The target is a DUF6966 domain-containing protein from Gammaproteobacteria: MKNVTLLISEIEKIIELLVSVGETNWVGSFNNFRQKLDSTNAENLETLRSEILRVYGGMGSFSDLVLYEQGQPMIKENQKLDELRTELFRILNDR

The starting binder is an antibody Fv: VH: EVQLVQSGAEVKKPGESLKISCKGSGYTSTSSLIGWVRQMPGKGLEWMGMIYMDLDVTRYSPSFQGQVTISADKSITTAYLQWSSLKASDTAMYYCARRPSWINEGGFDPWGQGTLVTVSS VL: DIVMTQTPLSSPVTLGQPASISCRSSQSLLLPGIGTQLSWLQQRPGQPPRLLIYKVSNRASGVPDRFSGSGAGTDFTLKISRVEAEDVGVYYCMQGLSYLPTFGGGTKVEIK

Predicted starting complex, target first:
């Protein structure tokens, strides 16, 4: 079982952060990924990795997300978001 | 099993400072959102503010901004509520509560047992 | 802020009879992909609040099945099918969609 527990744990941290700042646009997508990972097997894991990795590409992607409060970037929260999405990317690419 | 244990009741005079505590046990860093709630005698519940202990970030409701300080010591899983100068109108029961970090595990649970603060001359 | 409006303010009930408490939110509480972030709390006399119901209709652990929640849109209901003496207290609805939640004004359930 290649890092499924780590994937779930990292996704849960992302959801917590997004909820804590009221950023709801991505919460549903990551909760869906988490649910699929809970029920996955070795055959489906590579497909799920590809699905999750797709959120990093393109305009308006998860990589582009910046957290704001009243028009100002949230410094600590964005630092944490950067840490979490970097770690998730690393885990997704660790075969 | 997650538990929140608050410091004991306080009797204070106007103008004195006070810091009360809410210590958590049995939970991980994914459970690091702690809120403080005031209940004035005979009144309902009102959120004062919330701290995200992992980031040491606090947000206050507008009514409490500048009136209290919420802080934490993550090394002992403890959140604090603090006044620099108490007023008689601060007489109330104060609760802490955990916001679940895992959104499918429900609402705010557990709650601390409460800390009664009495401020009178 | 999301305003939560509860009715009635007081609900005197004969022991063993049903009670029904309404809550209305000023906006949708739906978190897409997760569910509607509406909770019910019970506060017995002299005790801290206790979670009863989360995400509209899910009973928290240890909550008797005589408590049920329902709702659609911005209108929500807590029902107690047969009120027991231990159900006396104040009941609050609460929205958990915002970073800082908000409470309804509370409904006192008492035995008449």
């Amino acid at each position: 079982m290649k890092n499924v527990t780590l994937l779930i744990s990292e996704i849960e941290k992302i959801i917590e952060l997004l909820v804590s700042v009221g950023e709801t646009n991505w919460v549903g997508s990551f909760n869906n990924f988490r649910q699929k990972l809970d029920s996955t097997n070795a055959e489906n894991l590579e497909t799920l990795r590809s699905e999750i990795l797709r959120v990093y590409g393109g305009m308006g992607s998860f990589s582009d997300l910046v957290l704001y409060e009243q028009g100002q970037p949230m410094i600590k929260e964005n630092q944490k978001l950067d840490e979490l999405r970097t770690e998730l990317f690393r885990i997704l690419n660790d075969r | 099993e997650v538990q929140l244990v608050q410091s004991g009741a306080e009797v204070k005079k106007p103008g004195e400072s006070l810091k009360i505590s809410c210590k958590g046990s049995g939970y991980t860093s994914t459970s690091s959102l702690i809120g403080w709630v005031r209940q004035m005698p005979g009144k309902g519940l009102e959120w004062m503010g919330m701290i995200y202990m992992d980031l040491d970030v606090t947000r206050y409701s507008p009514s409490f901004q500048g009136q209290v300080t919420i802080s934490a010591d993550k090394s002992i899983t403890t959140a604090y509520l603090q006044w620099s100068s108490l007023k008689a109108s601060d007489t109330a029961m104060y609760y802490c509560a955990r916001r679940p970090s895992w959104i499918n595990e429900g609402g705010f649970d557990p709650w601390g047992q409460g800390t009664l603060v009495t401020v009178s001359s | 802020d999301i305003v939560m409006t509860q009715t009635p303010l007081s609900s005197p009930v004969t022991l063993g009879q049903p009670a029904s408490i309404s809550c209305r939110s000023s906006q949708s509480l739906l978190l897409p992909g997760i569910g509607t972030q509406l909770s019910w709390l019970q506060q017995r006399p002299g005790q801290p609040p206790r979670l009863l119901i989360y995400k509209v209709s899910n009973r928290a652990s240890g909550v008797p099945d005589r408590f049920s929640g329902s709702g659609a849109g911005t209108d929500f209901t807590l029902k107690i099918s047969r009120v027991e003496a231990e159900d006396v207290g104040v009941y609050y609805c609460m929205q958990g969609l915002s970073y800082l939640p908000t409470f309804g004004g509370g409904t006192k359930v008492e035995i008449k």

The site is mostly helical. On the target, hydrophobic Ile15, Leu17 and Val19 lie among charged Glu12, Lys13 and Glu16, with further surface around Asn31 and Lys76. Binder residues carry H: or L: for the heavy or light chain, and target residues have no prefix. Numbering is sequential along each chain.

All structures and binding outcomes here come from computational prediction, not laboratory measurement. Each mutant is built on the parent sequence, meaning the best design so far. The starting antibody cannot be reliably placed on the target.

What does H:S32N + H:L55I + H:R99Y + L:P32Q do? It alters all three heavy-chain binding loops (CDRs) and CDR-L1, none of which has dependable contacts yet.

Prediction: Computed binding goes down. The mutant has no trustworthy pose either, so contacts cannot explain the drop.

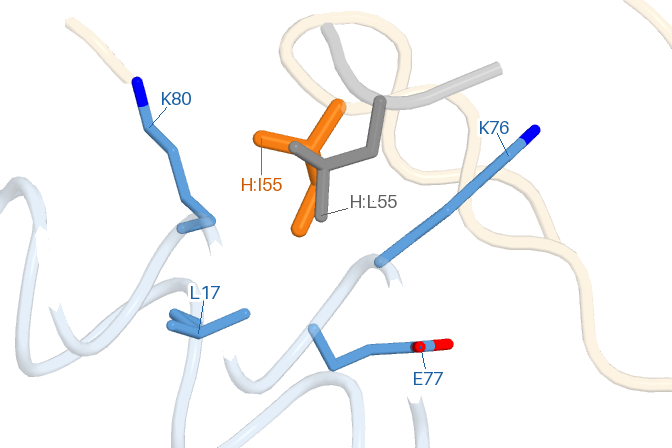
H:L55I near Leu17, Lys76 and Lys80, with the old side chain gray, the new one orange and target residues blue. In every panel, a dashed line is a polar contact in that particular model; the description keeps to bonds found in a majority of the models.

How about H:D54E + H:W102E, which lengthens an acid in CDR-H2 and replaces a CDR-H3 tryptophan with glutamate?

Prediction: The pair is expected to reduce affinity, and placement remains uncertain. Extra negative charge may be unwelcome near Glu12 and Glu16.

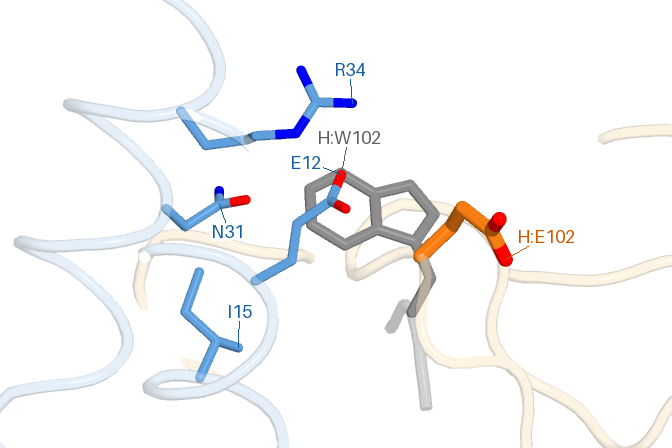
H:W102E with target Glu12, Ile15, Asn31 and Arg34.

What happens with H:Y52D + H:W102Y, which puts an acid in CDR-H2 and a smaller aromatic ring in CDR-H3?

Prediction: Computed binding goes up, and this becomes the parent sequence. A pose emerges in which H:Tyr102 rests against Glu16 and Val19 and makes a backbone hydrogen bond to Glu16. H:Asp52 has no consistent partner, so the tyrosine is the likelier contributor, though neither substitution is tested alone.

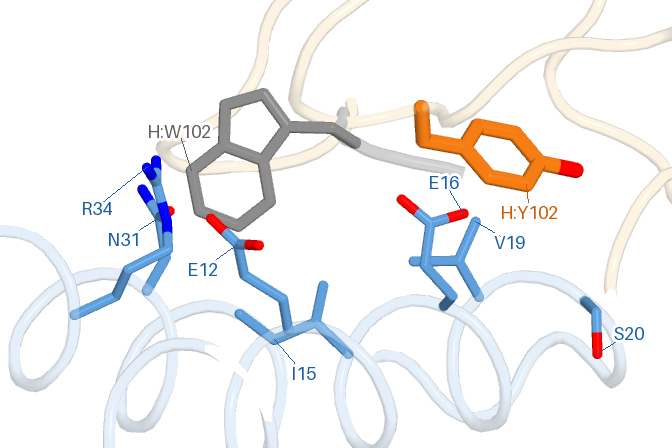
H:W102Y with target residues including Glu16 and Val19.

How does H:V57Y + H:S101T + H:I103H + L:L31I fare? In the parent, H:Val57 touches Lys76 and Glu77, H:Ser101 hydrogen-bonds to Glu16, and L:Leu31 meets Val19. H:Ile103 lies against Glu12, Ile15 and Arg34, its backbone bonded to Glu16.

Prediction: Computed binding falls sharply, and the pose becomes unreliable. New rings and altered branching may disturb the fit in several places at once.

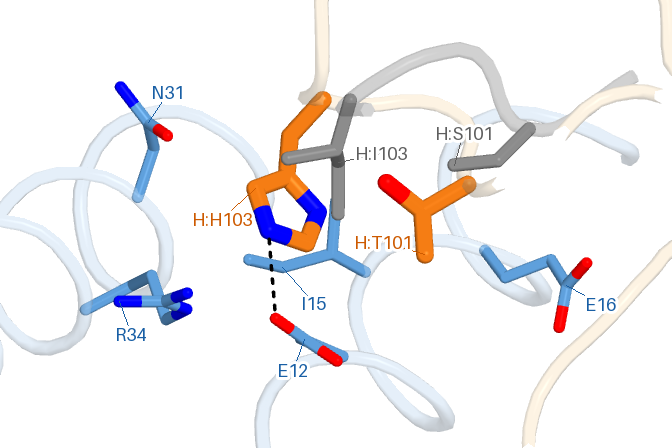
H:I103H + H:S101T with target Glu12, Ile15, Glu16 and Arg34.

What about H:V57I + H:I103S + L:I34L + L:S98N? Both heavy-chain residues start with the contacts just described. L:Ile34 only grazes Ile15, Val27 and Asn31, while L:Ser98 has no regular partner.

Prediction: This set is expected to enhance affinity greatly, and it becomes the parent sequence. H:Ile57 now meets Leu17, H:Ser103 touches Glu12, L:Leu34 rests on Asn31, and L:Asn98 brushes the surface. H:Leu55 also settles against Glu16 and Leu17. Better hydrophobic cover of Leu17 may outweigh two apparent costs: H:Ser101 loses its hydrogen bond, and H:Asp52 approaches the similarly charged Glu16.

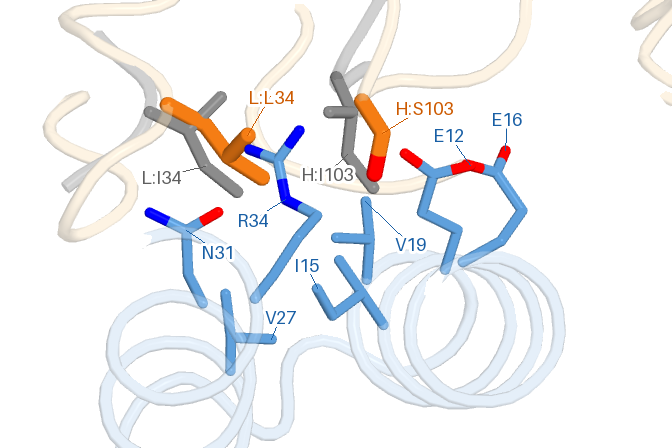
H:I103S + L:I34L with target Glu12, Ile15, Val27 and Asn31.

What comes of H:L55D + H:Y102N + H:S103E + L:Y99R? H:Leu55 covers Lys13, Glu16 and Leu17, H:Tyr102 engages Glu16 and Val19, and H:Ser103 touches Glu12. In CDR-L3, L:Tyr99 hydrogen-bonds to Glu16 and leans on Ser20.

Prediction: Computed binding goes far down, leaving no dependable pose. Plausibly, the mutant gives up useful packing while pushing an acid toward Glu12.

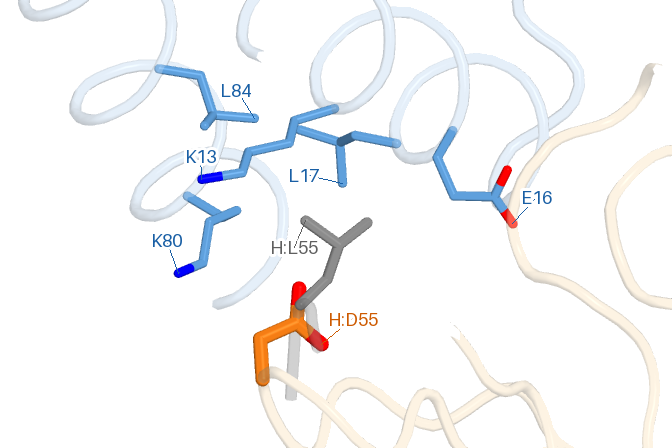
H:L55D overlaid on the parent's pose, with target Lys13, Glu16 and Leu17.

What is the effect of H:S101A + H:S103T? These CDR-H3 serines touch Glu16 and Glu12, respectively. One loses its hydroxyl and the other gains a methyl.

Prediction: The pair is expected to reduce affinity. H:Ala101 still meets Glu16, but H:Thr103 has no lasting contact. H:Tyr102 picks up Glu12 and Ile15 while losing its backbone bond, the H:Asp56 salt bridge to Lys76 breaks, and H:Arg59 leaves Met74. Small changes here seem to shift neighboring loops too.

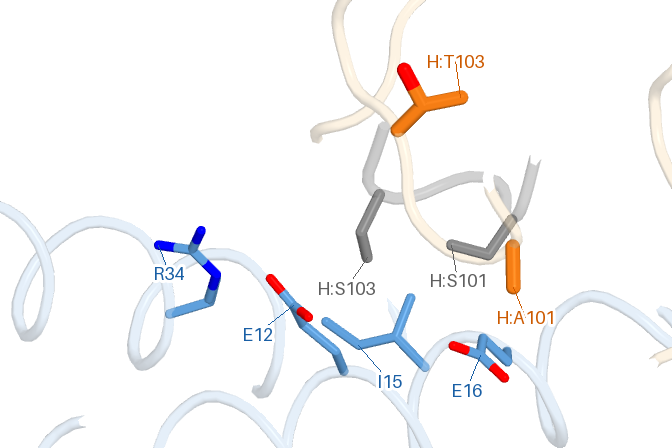
H:S101A + H:S103T with target Glu12, Ile15 and Glu16.

Where does H:S101F + L:G33K + L:L34F + L:N98D lead? H:Ser101 sits against Glu16, the L:Gly33 backbone bonds to Asn31, L:Leu34 touches Asn31, and L:Asn98 skims Val19, Ser20 and Gly22.

Prediction: Computed binding drops steeply, and the antibody has no clear placement. The three larger side chains may crowd the interface.

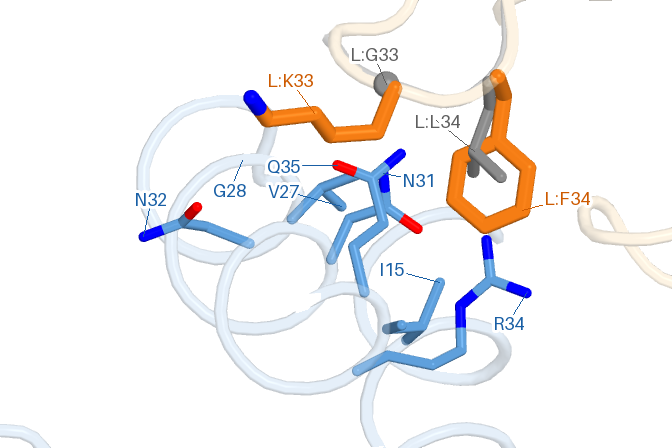
L:G33K + L:L34F overlaid on the parent's pose, with target Val27, Gly28 and Asn31.

How does H:L33N + H:S103I + L:N98V + L:Y99L compare? H:Leu33 and L:Asn98 make only glancing contacts, H:Ser103 meets Glu12, and L:Tyr99 engages Glu16 and Ser20.

Prediction: It is expected to reduce affinity greatly. H:Ile103 regains Ile15 and Arg34, while H:Asn33 and L:Val98 touch little or nothing. L:Leu99 keeps Ser20 but loses Glu16, and H:Arg59 trades its bonds to Ser20 and Glu69 for a salt bridge to Glu77. The added packing apparently cannot repay those losses.

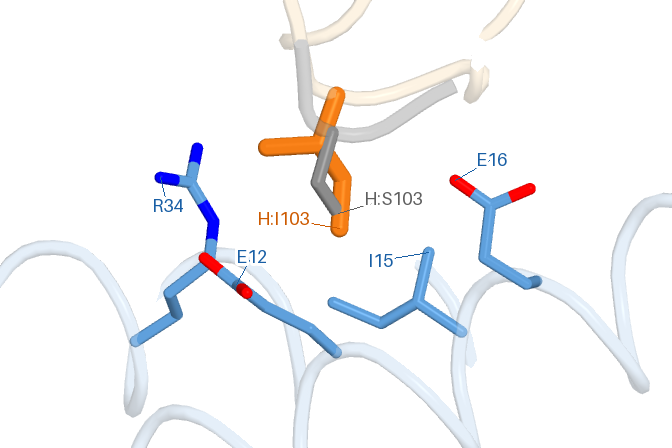
H:S103I with target Glu12, Ile15 and Arg34.

What follows from H:L55H + H:D56N + H:S101H + L:L97K? H:Leu55 spans Lys13, Glu16 and Leu17, H:Asp56 pairs with Lys76, H:Ser101 touches Glu16, and L:Leu97 brushes Val19.

Prediction: Computed binding goes down heavily, with no reliable pose. Neutral asparagine cannot form a salt bridge and histidine is more polar than leucine, so a weakened CDR-H2 is one plausible cause.

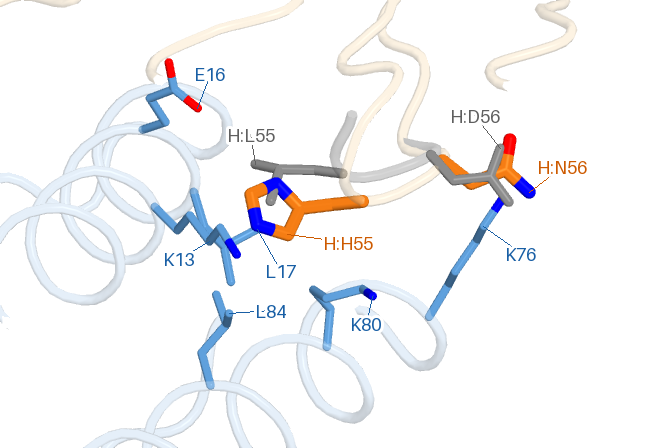
H:L55H + H:D56N with target Lys13, Leu17 and Lys76.

What does L:P32S + L:G33D do in CDR-L1? L:Pro32 lightly touches Thr24, Val27, Gly28 and Asn31, and L:Gly33 bonds to Asn31 through its backbone.

Prediction: Computed binding is essentially unchanged, so the parent sequence stays. L:Ser32 meets Val27 and hydrogen-bonds to the Gly28 backbone, while L:Asp33 touches and bonds to Asn31. These polar contacts may merely compensate for bonds to water that they replace.

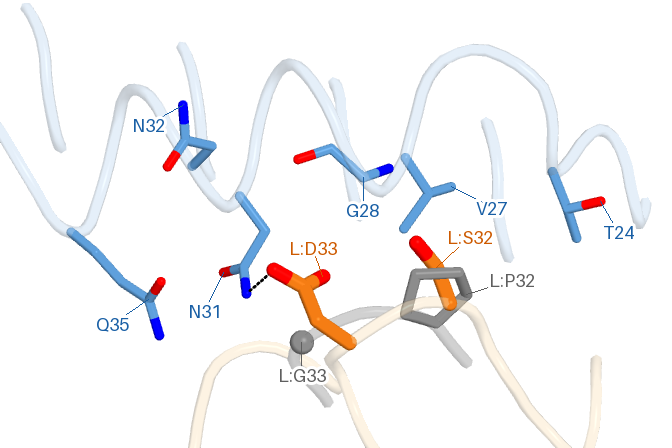
L:P32S + L:G33D with target Val27, Gly28 and Asn31.

And H:T58V + L:Y99S? H:Thr58 only grazes Glu77, while L:Tyr99 lies across Glu16 and Ser20, bonding to the former.

Prediction: The pair is expected to reduce affinity sharply. L:Ser99 bonds to the Ser20 backbone but misses Glu16, and H:Val58 has no stable contact. H:Asp56 lets go of Lys76, and H:Leu55 of Glu16. New bonds from H:Arg99 to Glu16 and H:Ser103 to Glu12 seem insufficient to replace the lost contacts.

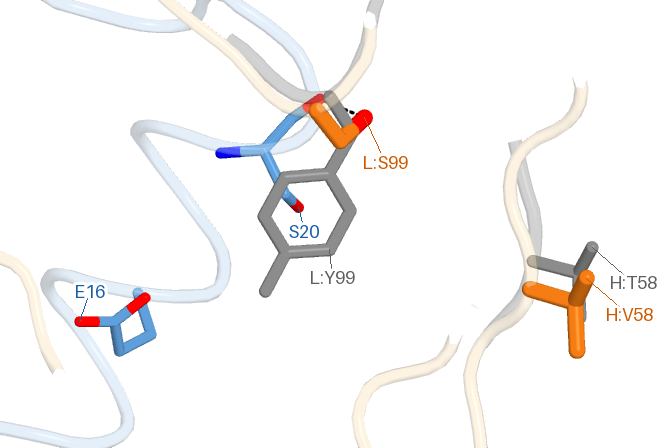
H:T58V + L:Y99S with target Glu16 and Ser20.

What happens under H:L33R + H:L55F + H:S101K + L:Y99I? All four parent residues touch Glu16, H:Leu33 only faintly, and two now become positively charged.

Prediction: Computed binding goes far down. H:Arg33 does form a salt bridge with Glu16, H:Lys101 touches it, and H:Phe55 reaches Lys80. However, L:Ile99 keeps only Ser20, and the salt bridges to Lys76 and Glu69 vanish. Gains at Glu16 appear to come at the expense of the wider interface.

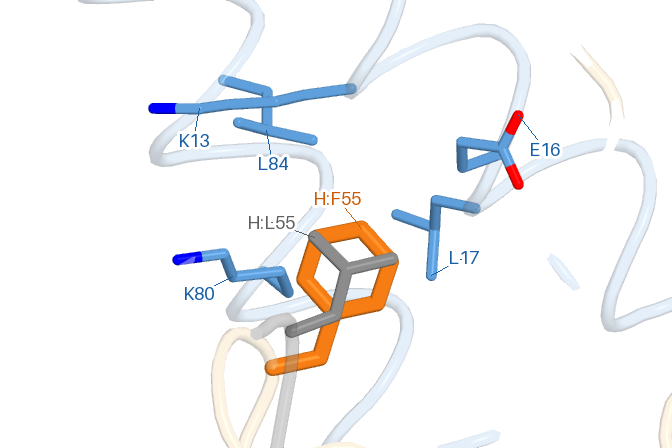
H:L55F with target Glu16, Leu17 and Lys80.

How does H:I57K + H:S103E turn out? H:Ile57 rests on Leu17, and H:Ser103 on Glu12.

Prediction: This mutant is expected to reduce affinity greatly, and its placement is uncertain. Both substitutions are plausible culprits, with a charge facing hydrophobic Leu17 and an acid facing Glu12.

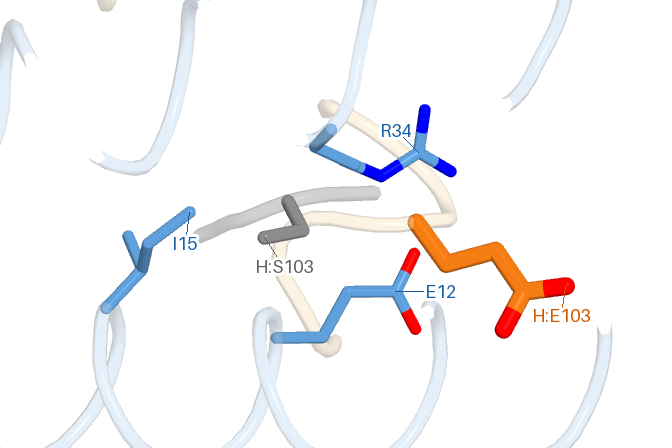
H:S103E with target Glu12, Ile15 and Arg34.

What if H:S101F + H:Y102G moves the aromatic ring one position back? Both parent residues contact Glu16, and H:Tyr102 also covers Val19.

Prediction: Computed binding plunges, and no credible pose remains. Phenylalanine may not fit the serine's space, while glycine removes a packing side chain and may loosen the loop.

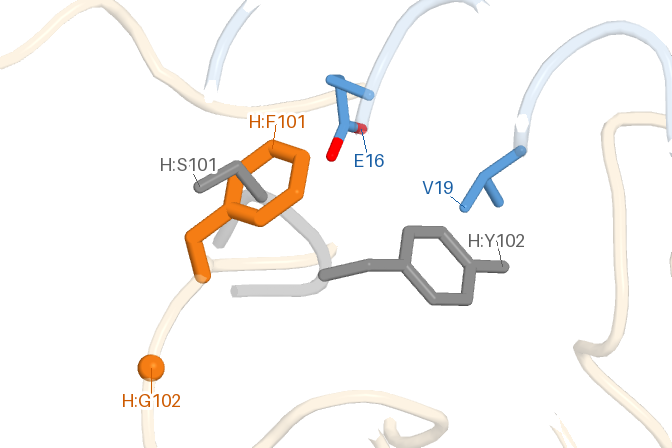
H:S101F + H:Y102G overlaid on the parent's pose, with target Glu16 and Val19.

What about H:D54Y + L:G33Q? H:Asp54 just reaches Lys13, and L:Gly33 has its backbone bond to Asn31.

Prediction: Computed binding goes down. Yet H:Tyr54 bonds to Ser9 and lies against Lys13, L:Gln33 keeps the backbone bond while touching Gly28 and Asn31, and L:Tyr99 gains Val19. The contacts do not explain this decline.

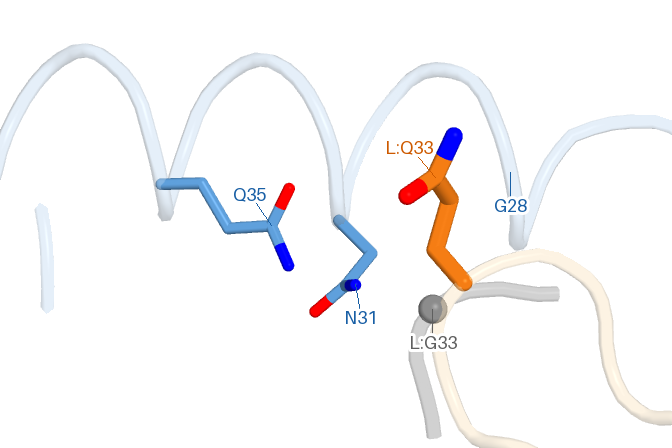
L:G33Q with target Gly28, Asn31 and Gln35.

How does L:L31F + L:N98Q fare? It enlarges L:Leu31, which sits against Val19, and L:Asn98, which skims Val19, Ser20 and Gly22.

Prediction: The pair is expected to reduce affinity markedly, and the pose is no longer dependable. Space around Val19 may be sensitive to side-chain shape, which would also fit the earlier mutant containing L:L31I.

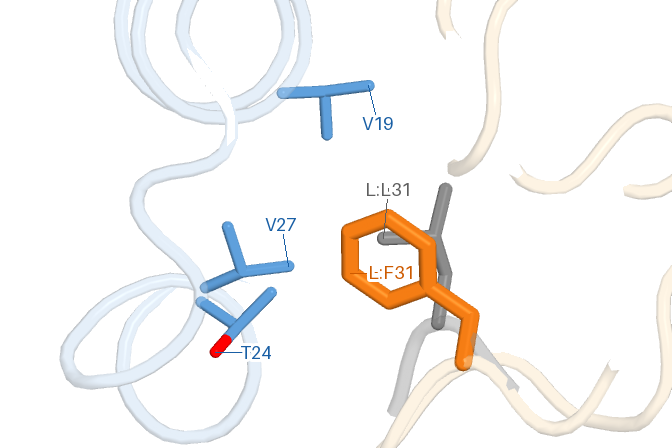
L:L31F with target Val19, Thr24 and Val27.

The best design overall carries H:Y52D + H:V57I + H:W102Y + H:I103S + L:I34L + L:S98N: VH: EVQLVQSGAEVKKPGESLKISCKGSGYTSTSSLIGWVRQMPGKGLEWMGMIDMDLDITRYSPSFQGQVTISADKSITTAYLQWSSLKASDTAMYYCARRPSYSNEGGFDPWGQGTLVTVSS VL: DIVMTQTPLSSPVTLGQPASISCRSSQSLLLPGLGTQLSWLQQRPGQPPRLLIYKVSNRASGVPDRFSGSGAGTDFTLKISRVEAEDVGVYYCMQGLNYLPTFGGGTKVEIK

Its computed binding is far above the start's, though the modelled interface is only moderately certain.

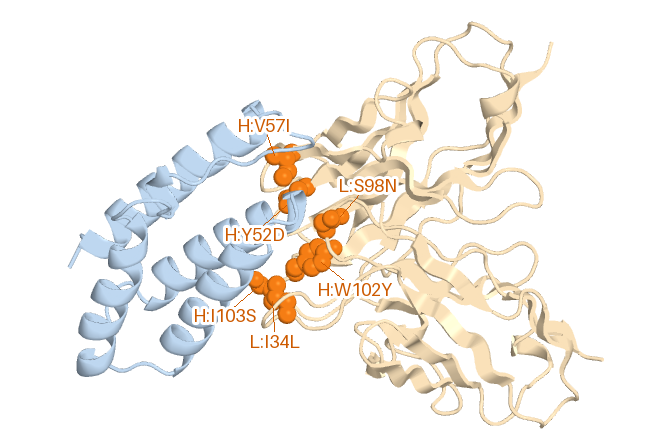
The final complex, with the target pale blue, the binder pale orange and side chains that differ from the start as orange spheres.

So what does this target want? Substitutions always come in groups here, so preferences at single positions are inferences. The predictions favor aliphatic H:Leu55 and H:Ile57 over Leu17, with H:Tyr102 and L:Leu31 against Val19. At Glu16, they favor neutral hydrogen bonds from L:Tyr99 and the H:Tyr102 backbone, with small serines at H:101 and H:103. Around that center, H:Asp56 and H:Arg59 supply opposite charges for Lys76 and Glu69, while L:Gly33 and L:Leu34 hold Asn31. Serine and aspartate together are tolerated at L:32 and L:33.

The predictions disfavor charges over Leu17, an acid facing Glu12, bulk at H:101, replacement of either contact tyrosine, and loss of the Lys76 salt bridge. They give little reward for new contacts that displace this arrangement.